Q: How does my starting design, an antibody Fv, sit on its target, a methylated-DNA-[protein]-cysteine S-methyltransferase DNA binding domain-containing protein?

Target: MKKSGPPGTYEIIWETVRLIPRGRVASYGQVAVEAGLPGQARLVGYALHALPPSSGVPWHRVINSQGKISLPPGSPAYSRQRLLLQREGIVLEDGKIDMKRYGWLRKMHIR

Starting design: VH: QVQLVQSGAEVKKPGASVKVSCKAFGYTFTKSILHWVRQAPGQGLEWVGWISPNSGDTNYAQKFQGRVTMTRDTSISTAYMELSRLRSDDTAVYYCARYKIGVVGGDIWGQGTMVTVSS VL: DIQMTQSPSSVSASVGDRVTIACRASESVSYYLNWYQQRPGKAPQLLIYAADDLHSGVPSRFSGSGSGTDFTLTINSLQPEDFATYYCQQVLADPWTFGGGTKLEIK

A model of the two together, with the target as the first chain:
């Protein structure tokens, strides 16, 4: 009998998400690249969905490639993510985040 | 102290299979993705695929799909790459490499395993 | 697949020279570009990651630059141990792809 634990590479993805600084966001695709899993954006989504509530992993900093929260607008989960982002000073305009301003960049390329 | 140690050279006939091992020392095997890369004699580097030692999940380059199988045994910190239906253009040195989060690259490489396919 | 094109394919230079090696991606890889050194008979070793970040233990005479599609590796004050083949690698897209290599020969 197999019990479901986090499938696959979830721990590696979660540790990659922890690298996203406060006040910055990354797309699912970018997280996949940083984890060494290029092309695996869907797996990142699954890993974040499987995250225990008290993990401390900043899942709210992960958004889609259009700069939007992937959760259904009007859902409690959408509102929770929006609130967490706003608490970090991230501005959403028409549900969209300015990725030039708030996108996760390695330190060297910002300068 | 951190190193990846690979199994010895192999000589195979076309149509056979080969299984190369890669044993990790000095780091937590389950916390890093392992990649496999090959290099034909006198040629450049070609990515074969990766394995997550934690879960056993794999992803293979399309040209190897259906012929390559990557596995691991976490009790001995060892990864394996098996390539089947060998042909002469599979002759290459096969490397395993550790991917390090934050570095975004292969920071530790095994010494390589020469696989020669000849009739 | 993202094709990585290196130039030149080989270069001959003297100790003390400045050498520049180019790498061009067929489509943007942002800064997800690494450089490796491979000495004869040895595995590749990481030199530069994220286009311009020097890997731990790599001498400061090595530097990287570029973003998007055009990248450069520079070796200042060439040393005898720098005789090797150099490869660029993109790590943005599946499959990961390498440049064809640049063989550096020291006169």

A: All structures and outcomes here are computed rather than measured, with each effect reflecting how a model rates the predicted interface. H: and L: mark the binder's heavy and light chains, unprefixed residues are the target's, and numbering is sequential along each chain.

H:Ile33, H:Trp50 and H:Ile101 cover a largely hydrophobic surface including Ile12, Leu19 and Leu37. H:Tyr99 and L:Tyr32 meet a helix end at Val33 and Glu34, while L:Tyr31 reaches the loop around Arg106. This design is the parent sequence until a variant outranks it and takes over.

Q: Is binding preserved in the H:Tyr99Phe/L:Ala93Ser variant?

A: H:Tyr99, in CDR-H3, hydrogen-bonds to the backbone of Val33 and Glu34, and L:Ala93 grazes Pro38. Predicted binding is essentially preserved, and the parent sequence stays. Phenylalanine loses those bonds but still lies against Glu34, Ala35 and Gly36, suggesting the hydroxyl is dispensable here.

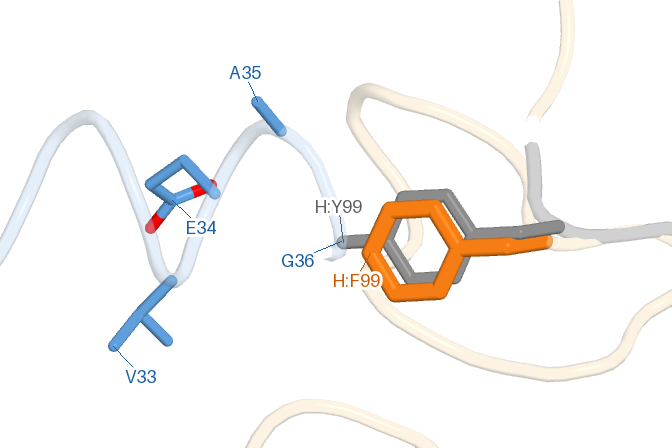
H:Tyr99Phe, old side chain gray and new orange, with target residues Val33 to Gly36 in blue. Throughout, dashed lines are the polar contacts of just the one model drawn; the description keeps to bonds found in a majority of the models.

Q: Suppose someone swaps in H:Asp57Ser/L:Tyr32Asp. Is that an upgrade?

A: H:Asp57 brushes Thr9; L:Tyr32, in CDR-L1, rests on Val33 and hydrogen-bonds to Glu34. The prediction is a large downgrade, with no reliable placement of the binder. Aspartate may repel Glu34, though neither substitution is isolated.

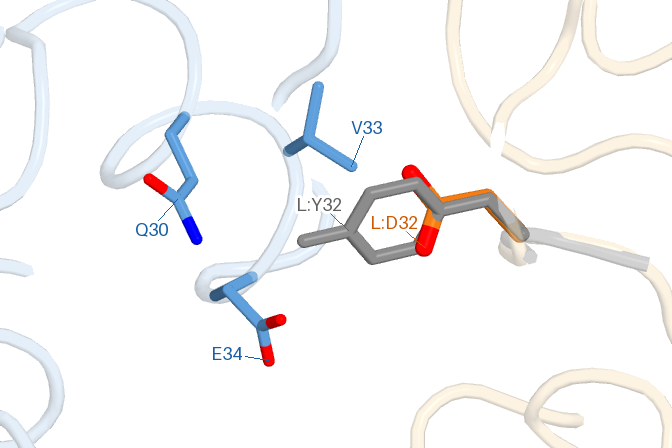
L:Tyr32Asp overlaid on the parent's pose, near Gln30, Val33 and Glu34.

Q: Does H:Ser55Asn/L:Tyr32Gln show enhanced affinity over the parent sequence?

A: H:Ser55 skims Gly8 and Thr9, and L:Tyr32 covers Val33 and Glu34. Predicted affinity is greatly diminished, and the pose is uncertain. Glutamine is neutral, so losing the ring may be costly regardless of charge, although H:Asn55 could contribute.

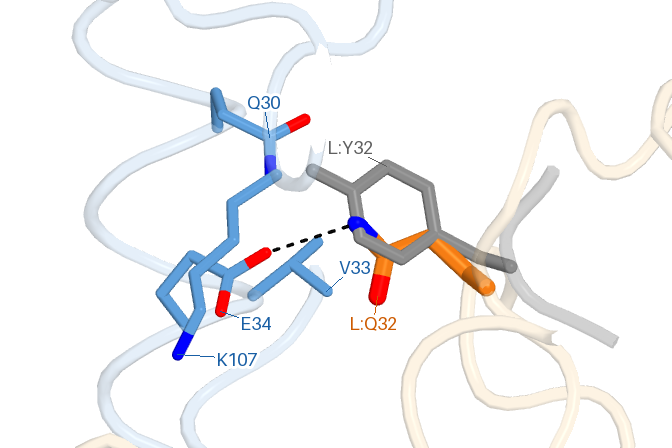
L:Tyr32Gln with Gln30, Val33, Glu34 and Lys107.

Q: Does L:Asp94Pro weaken or strengthen binding?

A: This CDR-L3 aspartate leans on Pro38. The substitution sharply weakens modelled binding. No trustworthy contacts emerge, but proline's restricted backbone may distort the binder's loop.

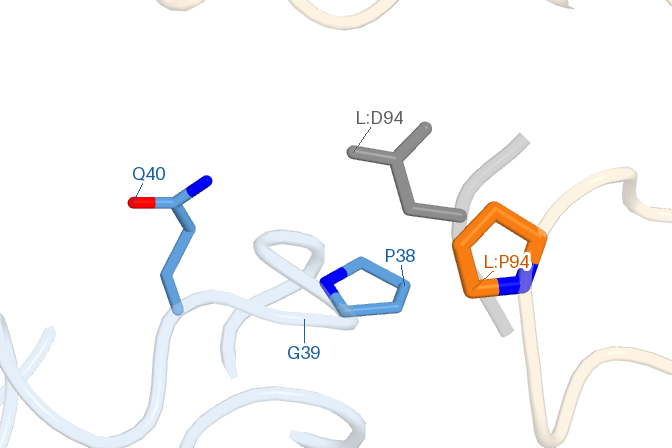
L:Asp94Pro with Pro38, Gly39 and Gln40.

Q: What happens to binding in H:Val104His/L:Asp52Ala?

A: H:Val104 lightly touches Val33, Glu34 and Arg106, and L:Asp52 just reaches His109. Predicted binding goes down. The complex is too uncertain to show why.

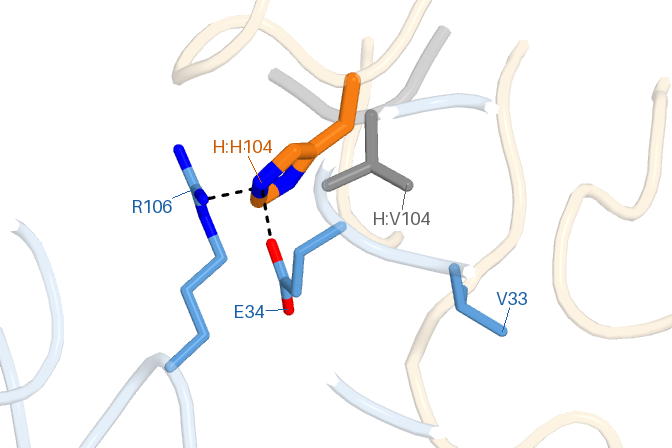
H:Val104His with Val33, Glu34 and Arg106.

Q: Is H:Asn54Lys/L:Tyr31Met worth synthesizing for tighter binding?

A: H:Asn54 hydrogen-bonds to Glu11, while L:Tyr31 lies along Leu105 and Arg106, bonding to the latter's backbone. Probably not, as computed binding looks unchanged. Lysine meets Gly8 and forms a salt bridge with Glu11, and methionine shifts to Lys107, so gains and losses may cancel.

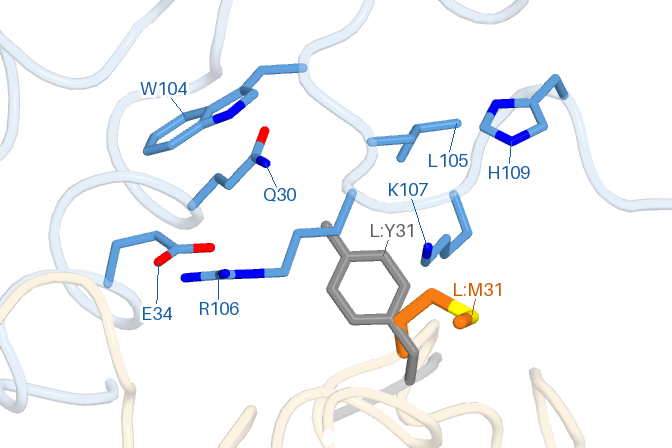
L:Tyr31Met near Leu105, Arg106 and Lys107.

Q: Does binding survive H:Ile33Ser/H:Asn54Lys?

A: H:Ile33, in CDR-H1, sits against Ile12 and Leu37, and H:Asn54 bonds to Glu11. Predicted binding is greatly reduced, without a dependable pose. Since the previous variant tolerates this lysine, the likelier cause is a small polar serine facing hydrophobic residues.

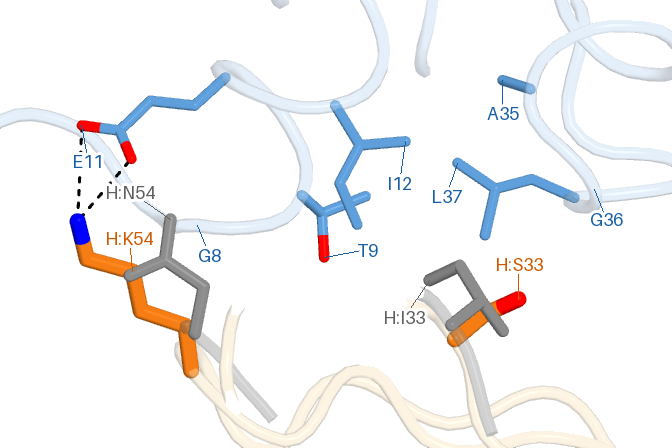
H:Ile33Ser/H:Asn54Lys with Glu11, Ile12 and Leu37.

Q: Would H:Asn54Gly/H:Asp57Asn be an upgrade?

A: Both lie in CDR-H2, where H:Asn54 bonds to Glu11 and H:Asp57 grazes Thr9. Yes, it is a predicted upgrade and becomes the parent sequence. Glycine only brushes Pro6 and Gly8, and asparagine remains marginal at Thr9. These contacts don't explain the gain; perhaps glycine lets the loop turn more comfortably.

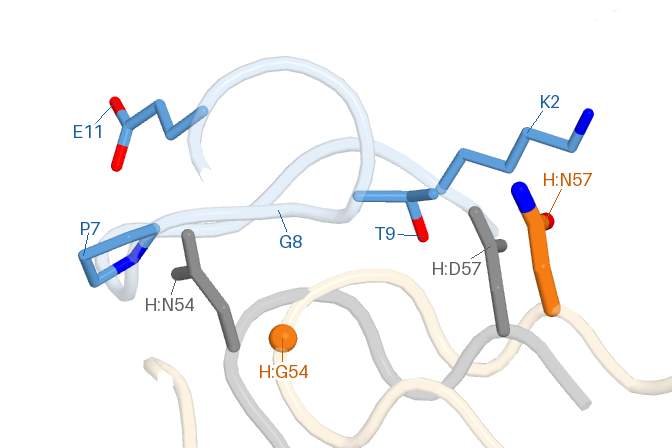
H:Asn54Gly/H:Asp57Asn with Gly8, Thr9 and Glu11.

Q: Does reverting with H:Asn57Asp enhance affinity?

A: The asparagine hardly engages Thr9. Yes, predicted affinity is enhanced, and the reversion is kept. Aspartate hydrogen-bonds to Thr9, near a helix's start, where negative charge is often favorable. H:Asn54Gly is now the only difference from the starting design, which isolates its benefit.

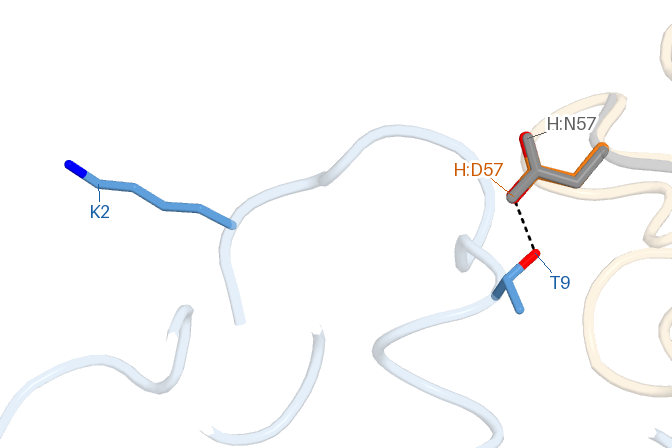
H:Asn57Asp with Lys2 and Thr9.

Q: Does H:Trp50Tyr/H:Tyr99Val weaken or strengthen binding?

A: H:Trp50 contacts Leu37 and Gln40; H:Tyr99 covers Ala35 and Gly36 and bonds to Val33's backbone. Modelled binding holds steady, so neither is adopted. H:Tyr50 adds hydrogen bonds to Gln40 and Pro38's backbone, possibly compensating for a valine that scarcely reaches Gly36.

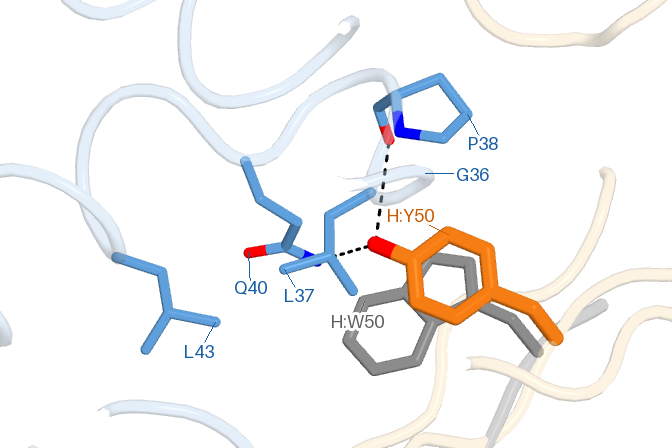
H:Trp50Tyr with Leu37, Pro38 and Gln40.

Q: What happens with H:Ser52Ile/L:Trp96Tyr?

A: H:Ser52 hydrogen-bonds to Thr9, and L:Trp96 rests on Pro38. Binding is predicted to go up, and both carry forward. Isoleucine packs against Thr9, while tyrosine keeps Pro38 and bonds to Gly36's backbone. Nearby, H:Ile33, H:Ile101 and H:Val104 gain packing as CDR-H1 releases Pro6 and Pro7. Either substitution could be improving the fit.

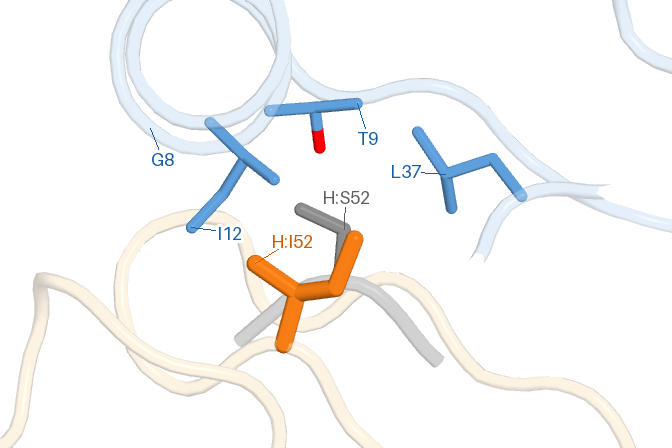
H:Ser52Ile with Thr9, Ile12 and Leu37.

Q: Is H:Gly102Trp/H:Val104Ile worth making?

A: In CDR-H3, H:Gly102's backbone bonds to Arg106 and H:Val104 contacts Glu34. No, it is expected to bind worse. Both interactions persist, and tryptophan adds packing on Leu19 and Arg106, but H:Ile101 loses Ile12 and H:Ser55 loses Gly8. The added bulk may displace existing contacts.

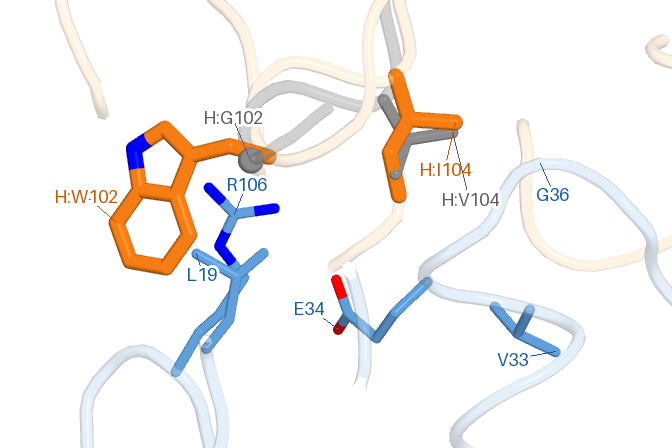
H:Gly102Trp/H:Val104Ile with Leu19, Glu34 and Arg106.

Q: Is binding preserved in L:Asp94Gly/L:Tyr96Trp?

A: L:Asp94 now only skims Pro38, while L:Tyr96 presses on it and bonds to Gly36. No, predicted binding is reduced. Both replacements merely graze Pro38, and that Gly36 bond disappears, suggesting a looser hold on this target loop.

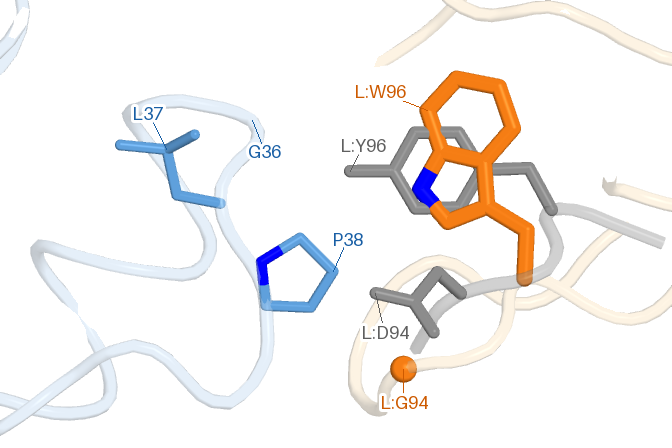
L:Asp94Gly/L:Tyr96Trp with Gly36, Leu37 and Pro38.

Q: Suppose someone tries H:Ile101Tyr/L:Tyr32Arg. Is that an upgrade?

A: H:Ile101 lies on Ile12 and Glu15, and L:Tyr32 on Val33 and Glu34. No, it is a large predicted downgrade. The new tyrosine contacts Glu15 and Leu19 but loses Ile12. Arginine forms a salt bridge with Glu34 yet approaches Arg106, so repulsion and lost packing may both count.

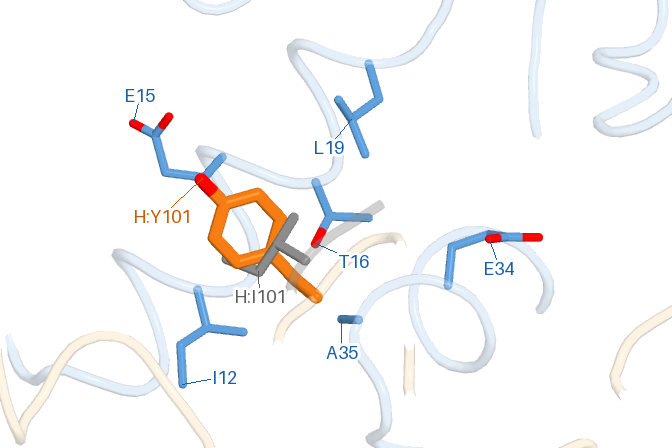
H:Ile101Tyr with Ile12, Glu15, Thr16 and Leu19.

Q: Does H:Ile52Trp/H:Ser55Thr show enhanced affinity?

A: H:Ile52 contacts Thr9, and H:Ser55 nestles against Gly8 and hydrogen-bonds to Thr9. No, computed affinity is greatly diminished, with no convincing binding position. Larger side chains may crowd the start of this helix.

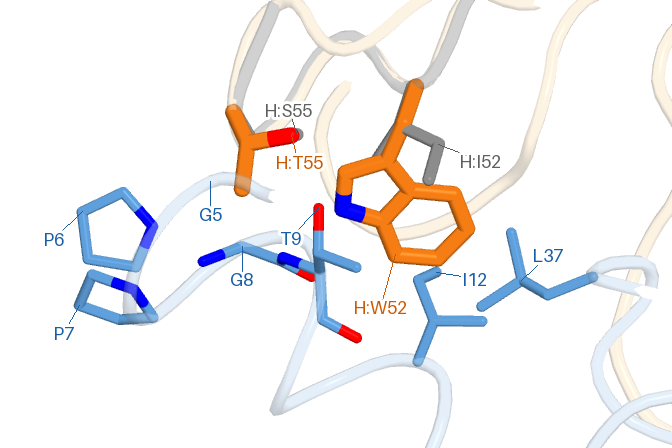
H:Ile52Trp/H:Ser55Thr overlaid on the parent's pose, near Gly8, Thr9 and Ile12.

Q: Does L:Tyr32Phe/L:Leu92Phe weaken or strengthen binding?

A: Both original residues touch Val33, and the tyrosine also bonds to Glu34. The pair weakens predicted binding. L:Phe32 keeps the packing without the hydrogen bond, while L:Phe92 only brushes Val33 and Pro38. Either loss could be responsible.

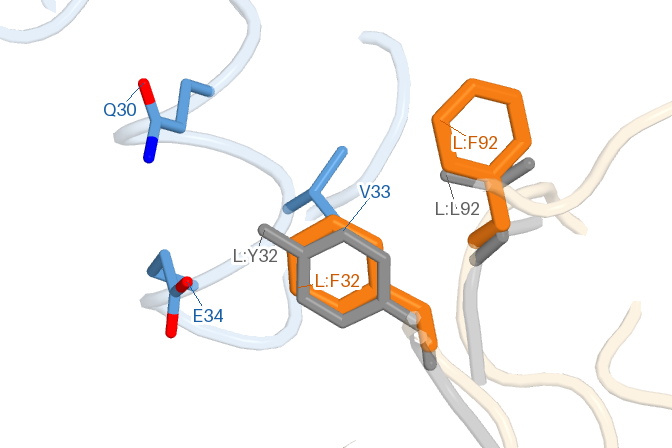
L:Tyr32Phe/L:Leu92Phe with Gln30, Val33 and Glu34.

Q: What happens in H:Gly106Phe/L:Asp94Leu?

A: H:Gly106 has no consistent target contact, and L:Asp94 grazes Pro38. Predicted binding goes up, making this the parent sequence. Leucine settles against Pro38, plausibly suiting its nonpolar ring. H:Tyr99 gains bonds to the Val33 and Glu34 backbone, though L:Tyr96 loses its Gly36 bond. Phenylalanine makes no lasting target contact but could help indirectly.

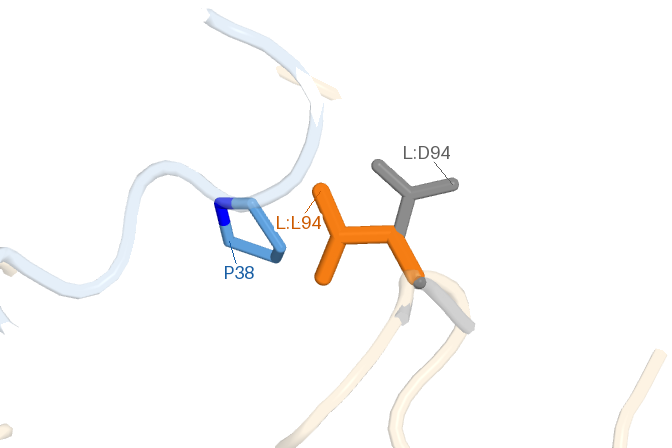
L:Asp94Leu with Pro38.

Q: Is H:Ile33Val/L:Val91Ala worth synthesizing?

A: H:Ile33 covers Gly36 and Leu37, and L:Val91 just reaches Val33. No, it is predicted to bind worse. Valine contacts Ile12 and Leu37, and alanine stays peripheral. H:Asp57 loses its bond to Thr9 and H:Tyr99 its bond to Gly36, so the smaller residues may shift the binder's seating.

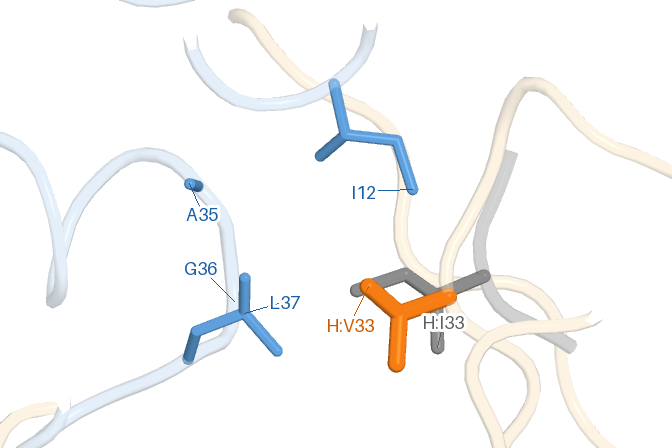
H:Ile33Val with Ile12, Gly36 and Leu37.

Q: Which design ranks best overall?

A: The one carrying H:Ser52Ile/H:Asn54Gly/H:Gly106Phe/L:Asp94Leu/L:Trp96Tyr. Its modelled interface is confident, and its predicted binding is far better than the starting design's.

Its sequence: VH: QVQLVQSGAEVKKPGASVKVSCKAFGYTFTKSILHWVRQAPGQGLEWVGWIIPGSGDTNYAQKFQGRVTMTRDTSISTAYMELSRLRSDDTAVYYCARYKIGVVGFDIWGQGTMVTVSS VL: DIQMTQSPSSVSASVGDRVTIACRASESVSYYLNWYQQRPGKAPQLLIYAADDLHSGVPSRFSGSGSGTDFTLTINSLQPEDFATYYCQQVLALPYTFGGGTKLEIK

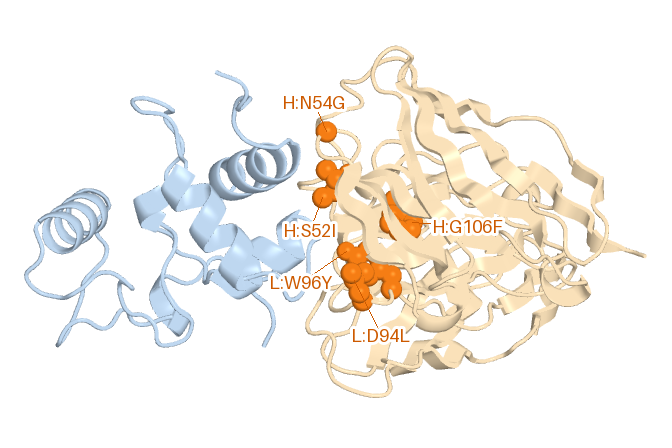
The whole final complex, target pale blue and binder pale orange, with side chains that differ from the start as orange spheres.

Q: What does this target want from a binder?

A: The predictions favor medium-sized hydrophobic side chains, H:Ile33, H:Ile52 and H:Ile101, across Ile12, Leu19 and Leu37. Near Thr9 they favor glycine at H:54 and compact hydrogen-bonding partners, H:Ser55 and H:Asp57.

At Val33 and Glu34 they favor L:Tyr32, which supplies both ring and hydroxyl; every variant replacing it fares worse, though each includes another substitution. H:Tyr99 and H:Trp50 appear more adaptable. L:Leu94 and L:Tyr96 give Pro38 nonpolar surfaces, H:Gly102's backbone holds Arg106, and L:Asp52 and L:Asp53 pair with Lys107.

The predictions argue against proline at L:94 and, less certainly because those substitutions come paired, against charge at L:32, a smaller residue at H:33, and bulky aromatics at H:52, H:101 or H:102.